A Helical Minibinder for a Myxococcales HAMP Domain-Containing Protein

The target was a HAMP domain-containing protein from a Myxococcales bacterium, and the sequence used may represent just one of its domains. The site ran along its helices and onto its N-terminal tail, mixing leucines and valines with charged side chains.

The target sequence was: MIISLDVAQRIRVELTRLKRLRDGVLDAARAGDPSRTLTRAEELGCALDNTLGLVDAVLEAVEEDQPSGLEPQPALPRAPRARPTALRSKRGS

The starting binder, with 87 residues and three helices, was: MTLEERAEAINRRFERRIERAERGPDSPGMRFILAILKPLRDMVAALMRAVAQGDDEEADRIIDRYGRRFERRLDAIERRLRRRRRR

A model of the two together, with the target as the first chain:
């Protein structure tokens, strides 16, 4: 199974957000602000849940190669040469 | 709910996915997912330890160590995702 480009891009976005939220939790903890620490940790938890949801889609797709995985998989390419320019974004940053 | 309870719940979710991926077929997709999950699990564990200890110096050391490792992984993943979309 190959990770779909949509899932991979969404994982990238969530990973970048997790970096910022991690720093926010640590900053609040170092400031000795328990209320802000918990708020930032809740935000981090939500972002981690989003990342886990994307990971779950990949895990289900791999397990669907098993005997009765007939789930409608929107982005499982069978050909190894997936479209090269489905998203023609330049460095767009 | 406490910060430690939140961190532990998140960590269990990562551990379940890591275990599933390690039991599954060795494929490029599974290796990619593990490359994301393991640094995230390590980062969460380090964050929660530093916060629970209230140890500013230990928190700084943990942030520096896991932060750099995590950031390198994120940068590598972002570069790989950009290349895979080009041609």
């Amino acid at each position: 199974m190959i990770i779909s480009l949509d899932v991979a891009q969404r994982i990238r976005v969530e990973l970048t957000r997790l970096k910022r939220l991690r720093d926010g939790v640590l900053d609040a903890a170092r400031a000795g602000d328990p209320s802000r620490t918990l708020t930032r940790a809740e935000e981090l938890g939500c972002a981690l849940d989003n990342t886990l949801g994307l990971v779950d889609a990949v895990l289900e797709a791999v397990e669907e190669d098993q005997p009765s995985g007939l789930e409608p998989q929107p982005a499982l390419p069978r050909a190894p040469r997936a479209r090269p320019t489905a998203l023609r974004s330049k460095r767009g940053s | 709910m406490t910060l430690e309870e939140r961190a532990e719940a998140i960590n269990r979710r990562f551990e379940r996915r890591i275990e599933r991926a390690e039991r599954g077929p060795d494929s490029p997709g599974m290796r990619f997912i593990l490359a994301i999950l393991k640094p995230l699990r390590d980062m969460v564990a380090a964050l929660m330890r530093a916060v629970a200890q209230g140890d500013d110096e230990e928190a700084d050391r943990i942030i520096d160590r896991y932060g750099r490792r995590f950031e390198r992984r994120l940068d590598a993943i972002e570069r790989r995702l950009r290349r895979r979309r080009r041609r």

All structures and effects described here came from comparing computer predictions, and none was measured. Each round tested one or more substitutions in the binder against the reference, meaning the best design up to that point.

Round one changed Leu37 to Gly in the second helix and gave a poorer predicted binder. The leucine had rested against the target's Val55, while the variant could not be placed with confidence. Glycine removes the hydrophobic side chain and tends to loosen a helix, and either effect may have mattered.

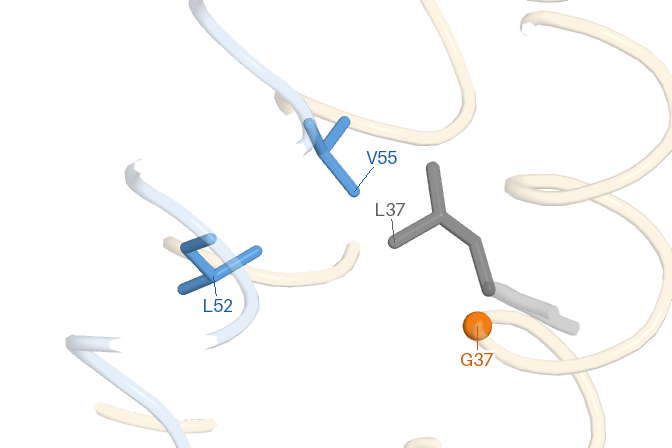
Leu37 to Gly near target Leu52 and Val55, with the old side chain in gray, the new in orange and target residues in blue. Throughout, dashed lines are the polar contacts of just the one model drawn; the text follows the consensus of the predictions, so the two can differ.

Round two changed Arg87 to Met, at the binder's C-terminal tip, and predicted binding stayed about level. Neither side chain held a lasting contact with the target, which probably explains why the charge was dispensable.

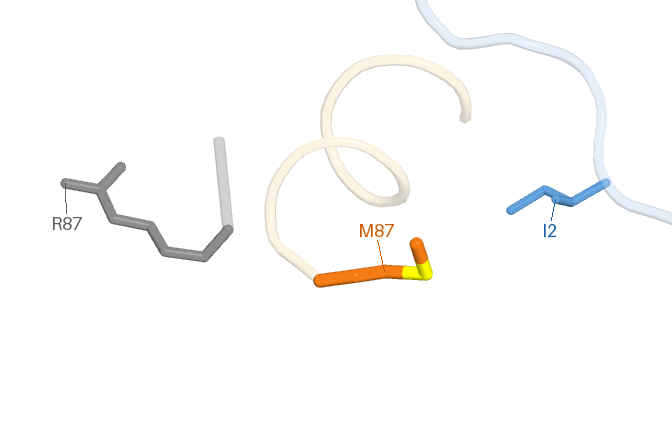
Arg87 to Met, shown with target Ile2.

Round three changed the neighboring Arg86 to Lys, and the variant was neither a better nor a poorer predicted binder. The positive charge remained, and neither residue consistently reached the target from this tail.

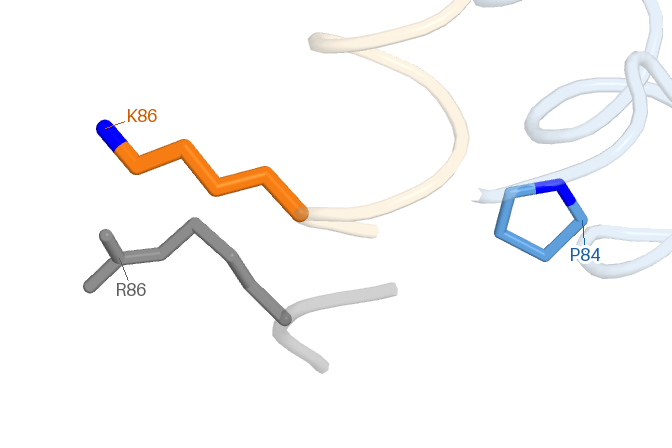
Arg86 to Lys, shown with target Pro84.

In round four, Glu78 to Tyr in the third helix left predicted binding much the same. The glutamate had lain against the target's Arg12. The variant's placement was uncertain, so little could be said about how the ring fitted. The starting design remained the reference.

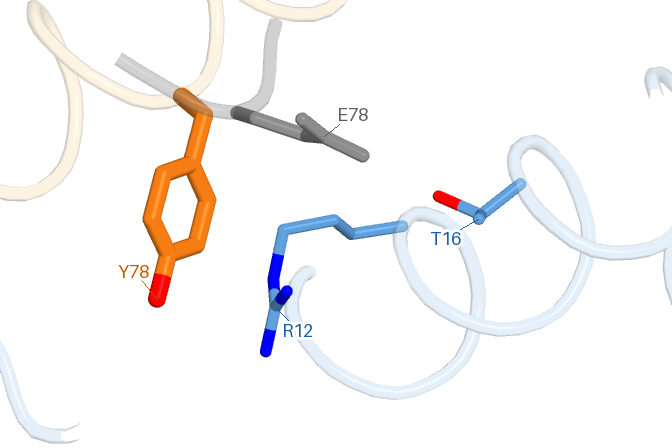
Glu78 to Tyr near target Arg12 and Thr16.

Round five combined Ile63 to Thr with Leu81 to Ala, both in the third helix, and produced a far better predicted binder. Position 63 moved from the target's Leu26 to its Arg22, a plausible partner for a small polar side chain. Ala81 gave up the leucine's contacts with target Ala8 and Arg12. The smaller residues may have let the helix settle differently, but neither was tested alone. The pair went into the new reference.

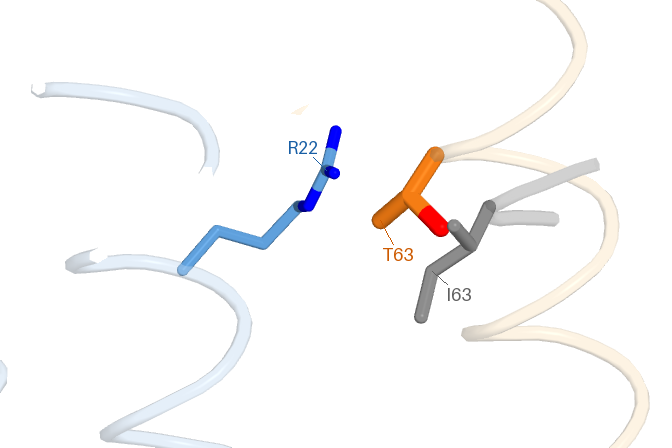
Ile63 to Thr beside target Arg22.

Round six changed Ile36 to Met in the second helix, and the result was a far poorer predicted binder. The isoleucine had touched the target's Ile11, and the variant had no dependable placement. A compact, branched side chain may have filled this space in a way that flexible methionine could not.

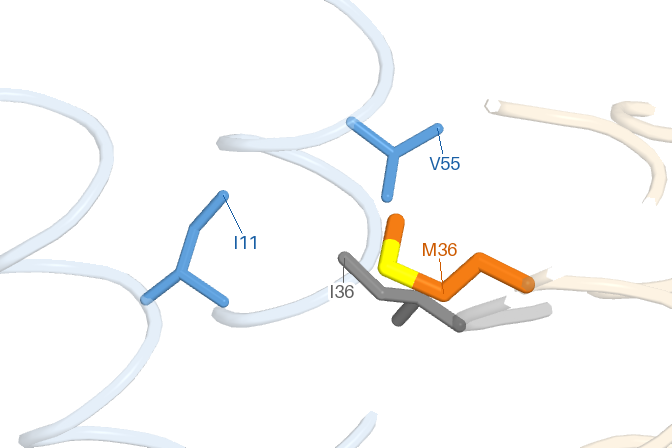
Ile36 to Met near target Ile11 and Val55.

In round seven, Glu71 to Asp in the third helix made a poorer predicted binder. The glutamate had formed a salt bridge with the target's Arg12, whereas the shorter aspartate paired with its Lys19. Elsewhere, binder Ile36 left target Ile11, and binder Asp56 lost its bridge to target Arg30. Keeping the charge was apparently not enough when the reach changed.

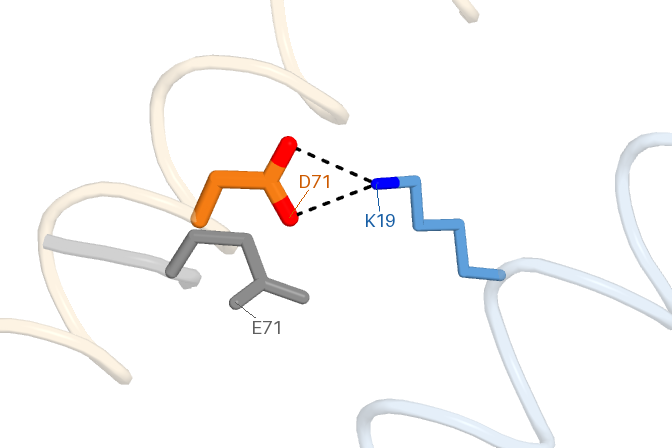
Glu71 to Asp beside target Lys19.

Round eight brought together Leu3 to Gln in the first helix with Met30 to Phe and Val44 to Ile in the second, yielding a far poorer predicted binder. Gln3 only grazed the target's Leu38, where the leucine had made a hydrophobic contact. Phe30 kept target Leu59 and Val62 and added Glu63, while Ile44 stayed on target Leu48. Binder Ile36 and Leu40 lost target Ile11 and Leu18, respectively. Either added polarity or added bulk could have been responsible.

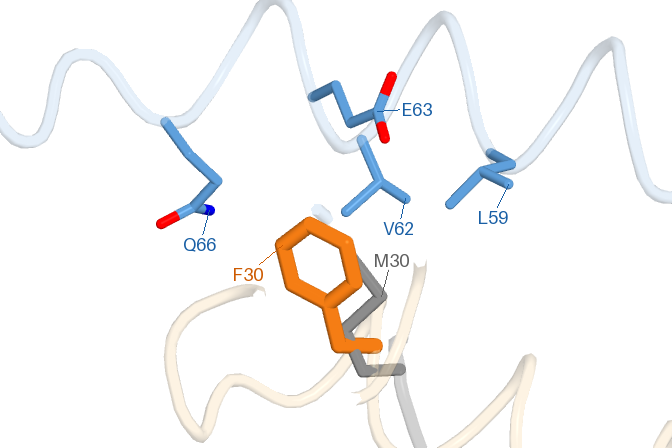
Met30 to Phe among target Leu59, Val62, Glu63 and Gln66.

Round nine changed Arg13 to Lys in the first helix and gave a better predicted binder. Both residues formed a salt bridge with the target's Asp49 and leaned on its Leu52, as suits a long chain with a positive tip. The contacts did not explain the gain. Lys13 joined the reference.

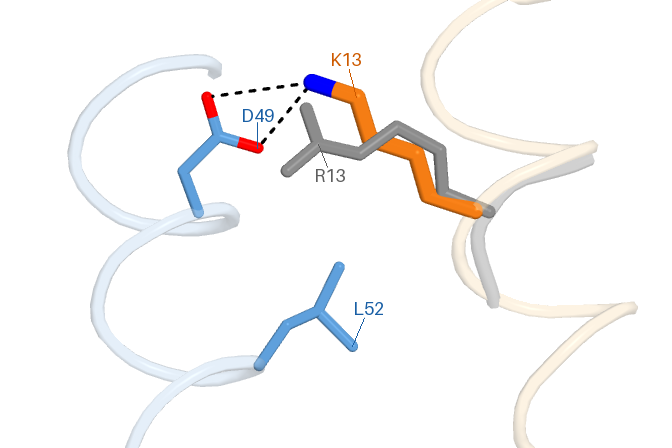
Arg13 to Lys beside target Asp49 and Leu52.

With Arg6 to Gln in round ten, also in the first helix, the design became a poorer predicted binder. Arginine had lain along the target's Glu42 and formed a salt bridge with it. The shorter, neutral glutamine merely brushed that residue, Leu38 and Ala41, suggesting that length, charge or both were useful here.

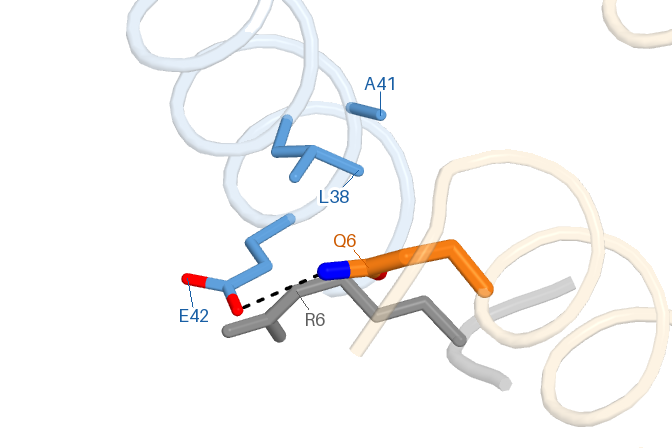
Arg6 to Gln near target Leu38, Ala41 and Glu42.

Round eleven paired Leu37 to Ile in the second helix with Phe70 to Tyr in the third, and this was a far poorer predicted binder. Ile37 still met the target's Val55, and Tyr70 its Leu15. Farther along the second helix, however, Met43, Leu47 and Val51 lost target Arg22, Val25 and Ala29, respectively. The altered branching or the added hydroxyl may have shifted the fit, but their effects could not be separated.

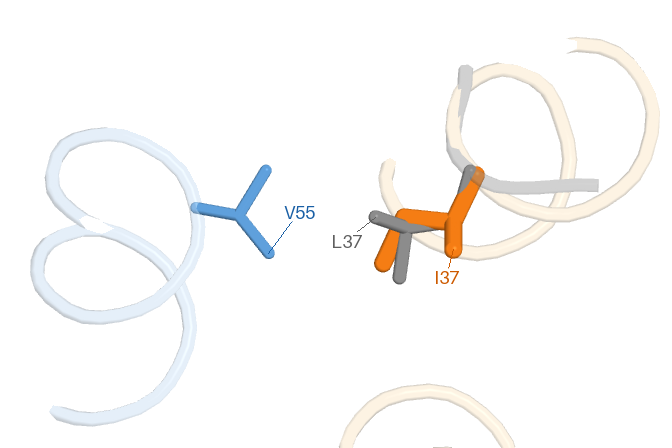
Leu37 to Ile beside target Val55.

Round twelve changed Gly67 to Phe in the third helix, making a better predicted binder. Glycine had scarcely reached the target's Lys19. The ring lay against target Leu18 and the stems of Lys19 and Arg22, although the second helix gave up contacts with target Leu15, Arg22 and Val25. Phenylalanine probably filled an empty space, and it may also have steadied its helix. It was carried forward.

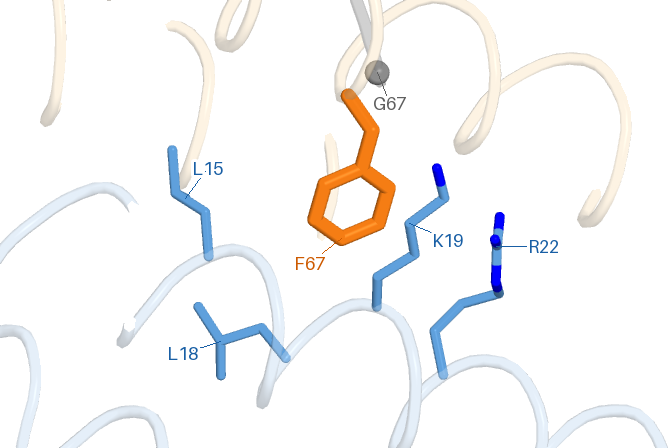
Gly67 to Phe among target Leu15, Leu18, Lys19 and Arg22.

In round thirteen, Leu74 to Val, farther along that helix, gave a poorer predicted binder. Leucine had spanned the target's Ala8, Ile11 and Arg12, and valine reached only Ala8 and Arg12. Losing the hydrophobic contact with Ile11 was a likely cost, as was valine's weaker preference for helices.

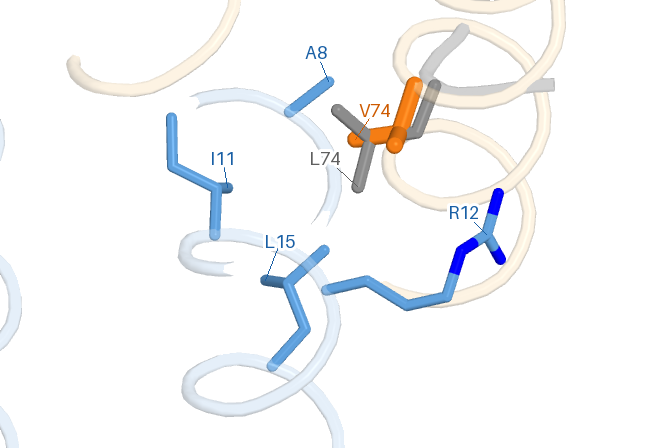
Leu74 to Val near target Ala8, Ile11, Arg12 and Leu15.

Round fourteen combined Arg17 to His in the first helix with Asp60 to Glu in the third, and a far poorer predicted binder resulted. His17 stayed against the target's Leu52 but made a hydrogen bond to its Asp56 where arginine had made a salt bridge. Glu60 preserved the aspartate's contact with target Leu26 and its bridge to target Arg30. The clearer chemical change was thus at position 17.

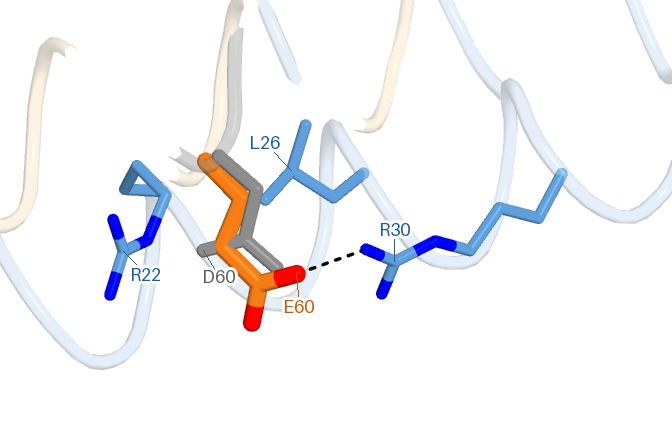
Asp60 to Glu near target Arg22, Leu26 and Arg30.

Round fifteen tested Arg17 to His alone, and it too was a far poorer predicted binder. The salt bridge to the target's Asp56 again became a hydrogen bond, and binder Arg20 paired with that aspartate without rescuing the design. This substitution was therefore sufficient for a large loss, probably because histidine is shorter and mostly uncharged.

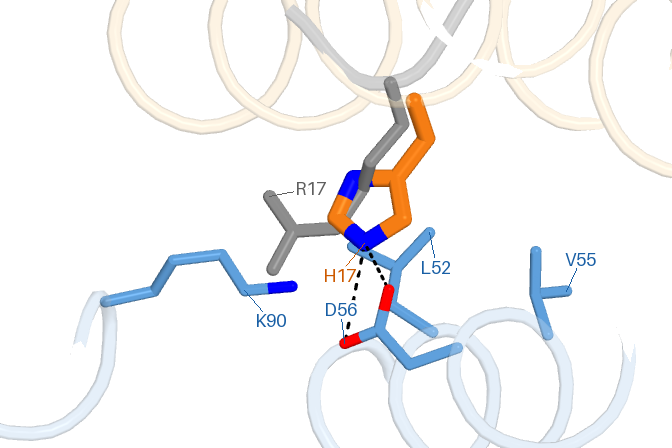
Arg17 to His, shown with target Leu52, Val55, Asp56 and Lys90.

Round sixteen introduced Val44 to Thr and Met48 to Leu in the second helix, with Asp56 to Pro at the start of the third, and gave a better predicted binder. Thr44 kept the valine's contact with the target's Leu48, while the binder's own position 48 still only skimmed target Ala41. Pro56 sat against target Ala29 and Arg30, and binder Glu57 took over the aspartate's salt bridge to Arg30. Proline often suits the first turn of a helix, though no substitution could be credited individually. All three entered the reference.

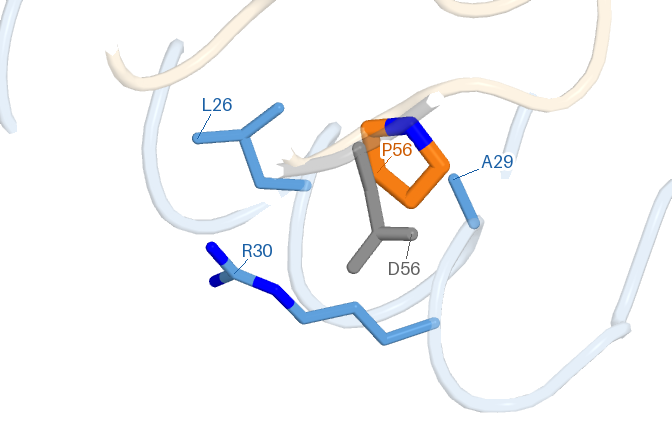
Asp56 to Pro near target Leu26, Ala29 and Arg30.

Round seventeen tried Arg17 to His on this updated reference, and once more it was a far poorer predicted binder. Histidine made the same hydrogen bond in place of the salt bridge. Binder Arg20 turned to target Asp56, this time abandoning target Leu59 and Glu63, and binder Met30 lost target Val62. The need for arginine seemed to persist across backgrounds.

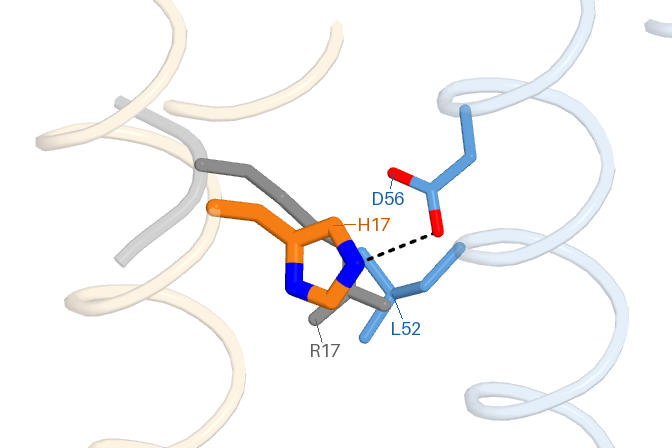
Arg17 to His beside target Leu52 and Asp56.

Round eighteen changed Ile33 to Leu in the second helix, along with Phe70 to Leu and Ile77 to His in the third, and predicted binding was essentially unchanged. Leu33 kept the target's Val58 and Leu59 but lost its Val62, and Leu70 still met target Leu15. His77 maintained the contact with target Ile3 and added a hydrogen bond to its backbone. Gains and losses may have canceled, and the reference stayed as it was.

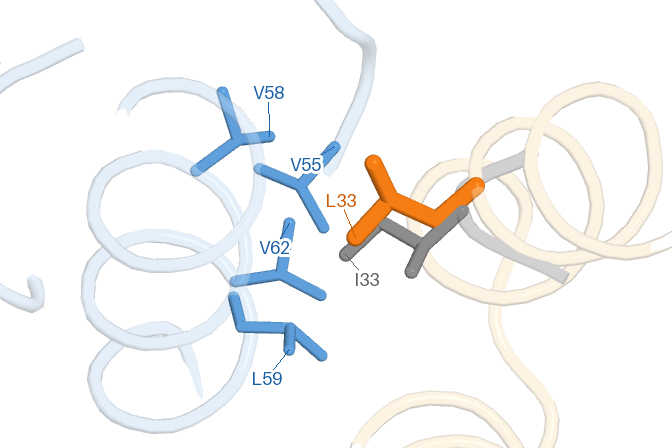
Ile33 to Leu among target Val55, Val58, Leu59 and Val62.

The best design overall came from round sixteen and was a far better predicted binder than the start, with a confidently modelled interface. It carried Arg13 to Lys, Val44 to Thr, Met48 to Leu, Asp56 to Pro, Ile63 to Thr, Gly67 to Phe and Leu81 to Ala.

Its sequence was: MTLEERAEAINRKFERRIERAERGPDSPGMRFILAILKPLRDMTAALLRAVAQGDPEEADRITDRYFRRFERRLDAIERRARRRRRR

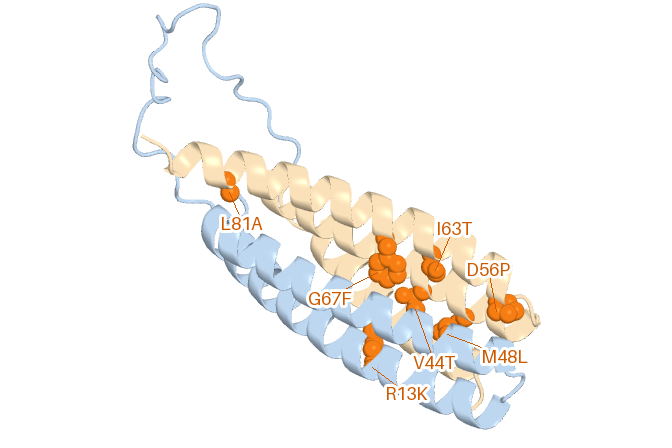
The final complex, with the target in pale blue, the binder in pale orange and side chains that differ from the start as orange spheres.

Taken together, the predictions favored a hydrophobic center flanked by complementary charges. In the center, they favored binder Leu37 against target Val55, a branched Ile36, a large ring at position 67 beside target Leu18, Lys19 and Arg22, and a leucine at 74 to reach target Ile11. Along the first helix, they favored long, positive side chains: Arg6 near target Glu42, Lys13 at target Asp49 and, most clearly, Arg17 at target Asp56. Along the third, acidic residues at 57, 60, 71, 75 and 78 met the target's Arg30, Arg22, Lys19 and Arg12, though only at 71 did a single substitution show a preference. Small residues at 63 and 81 were favored as a pair, as were Thr44, Leu48 and Pro56 as a group, while the binder's C-terminal tip mattered little. The changes to avoid, by these predictions, were removing the positive charge at 6 or 17, shortening the side chains at 37, 71 or 74, and placing methionine at 36.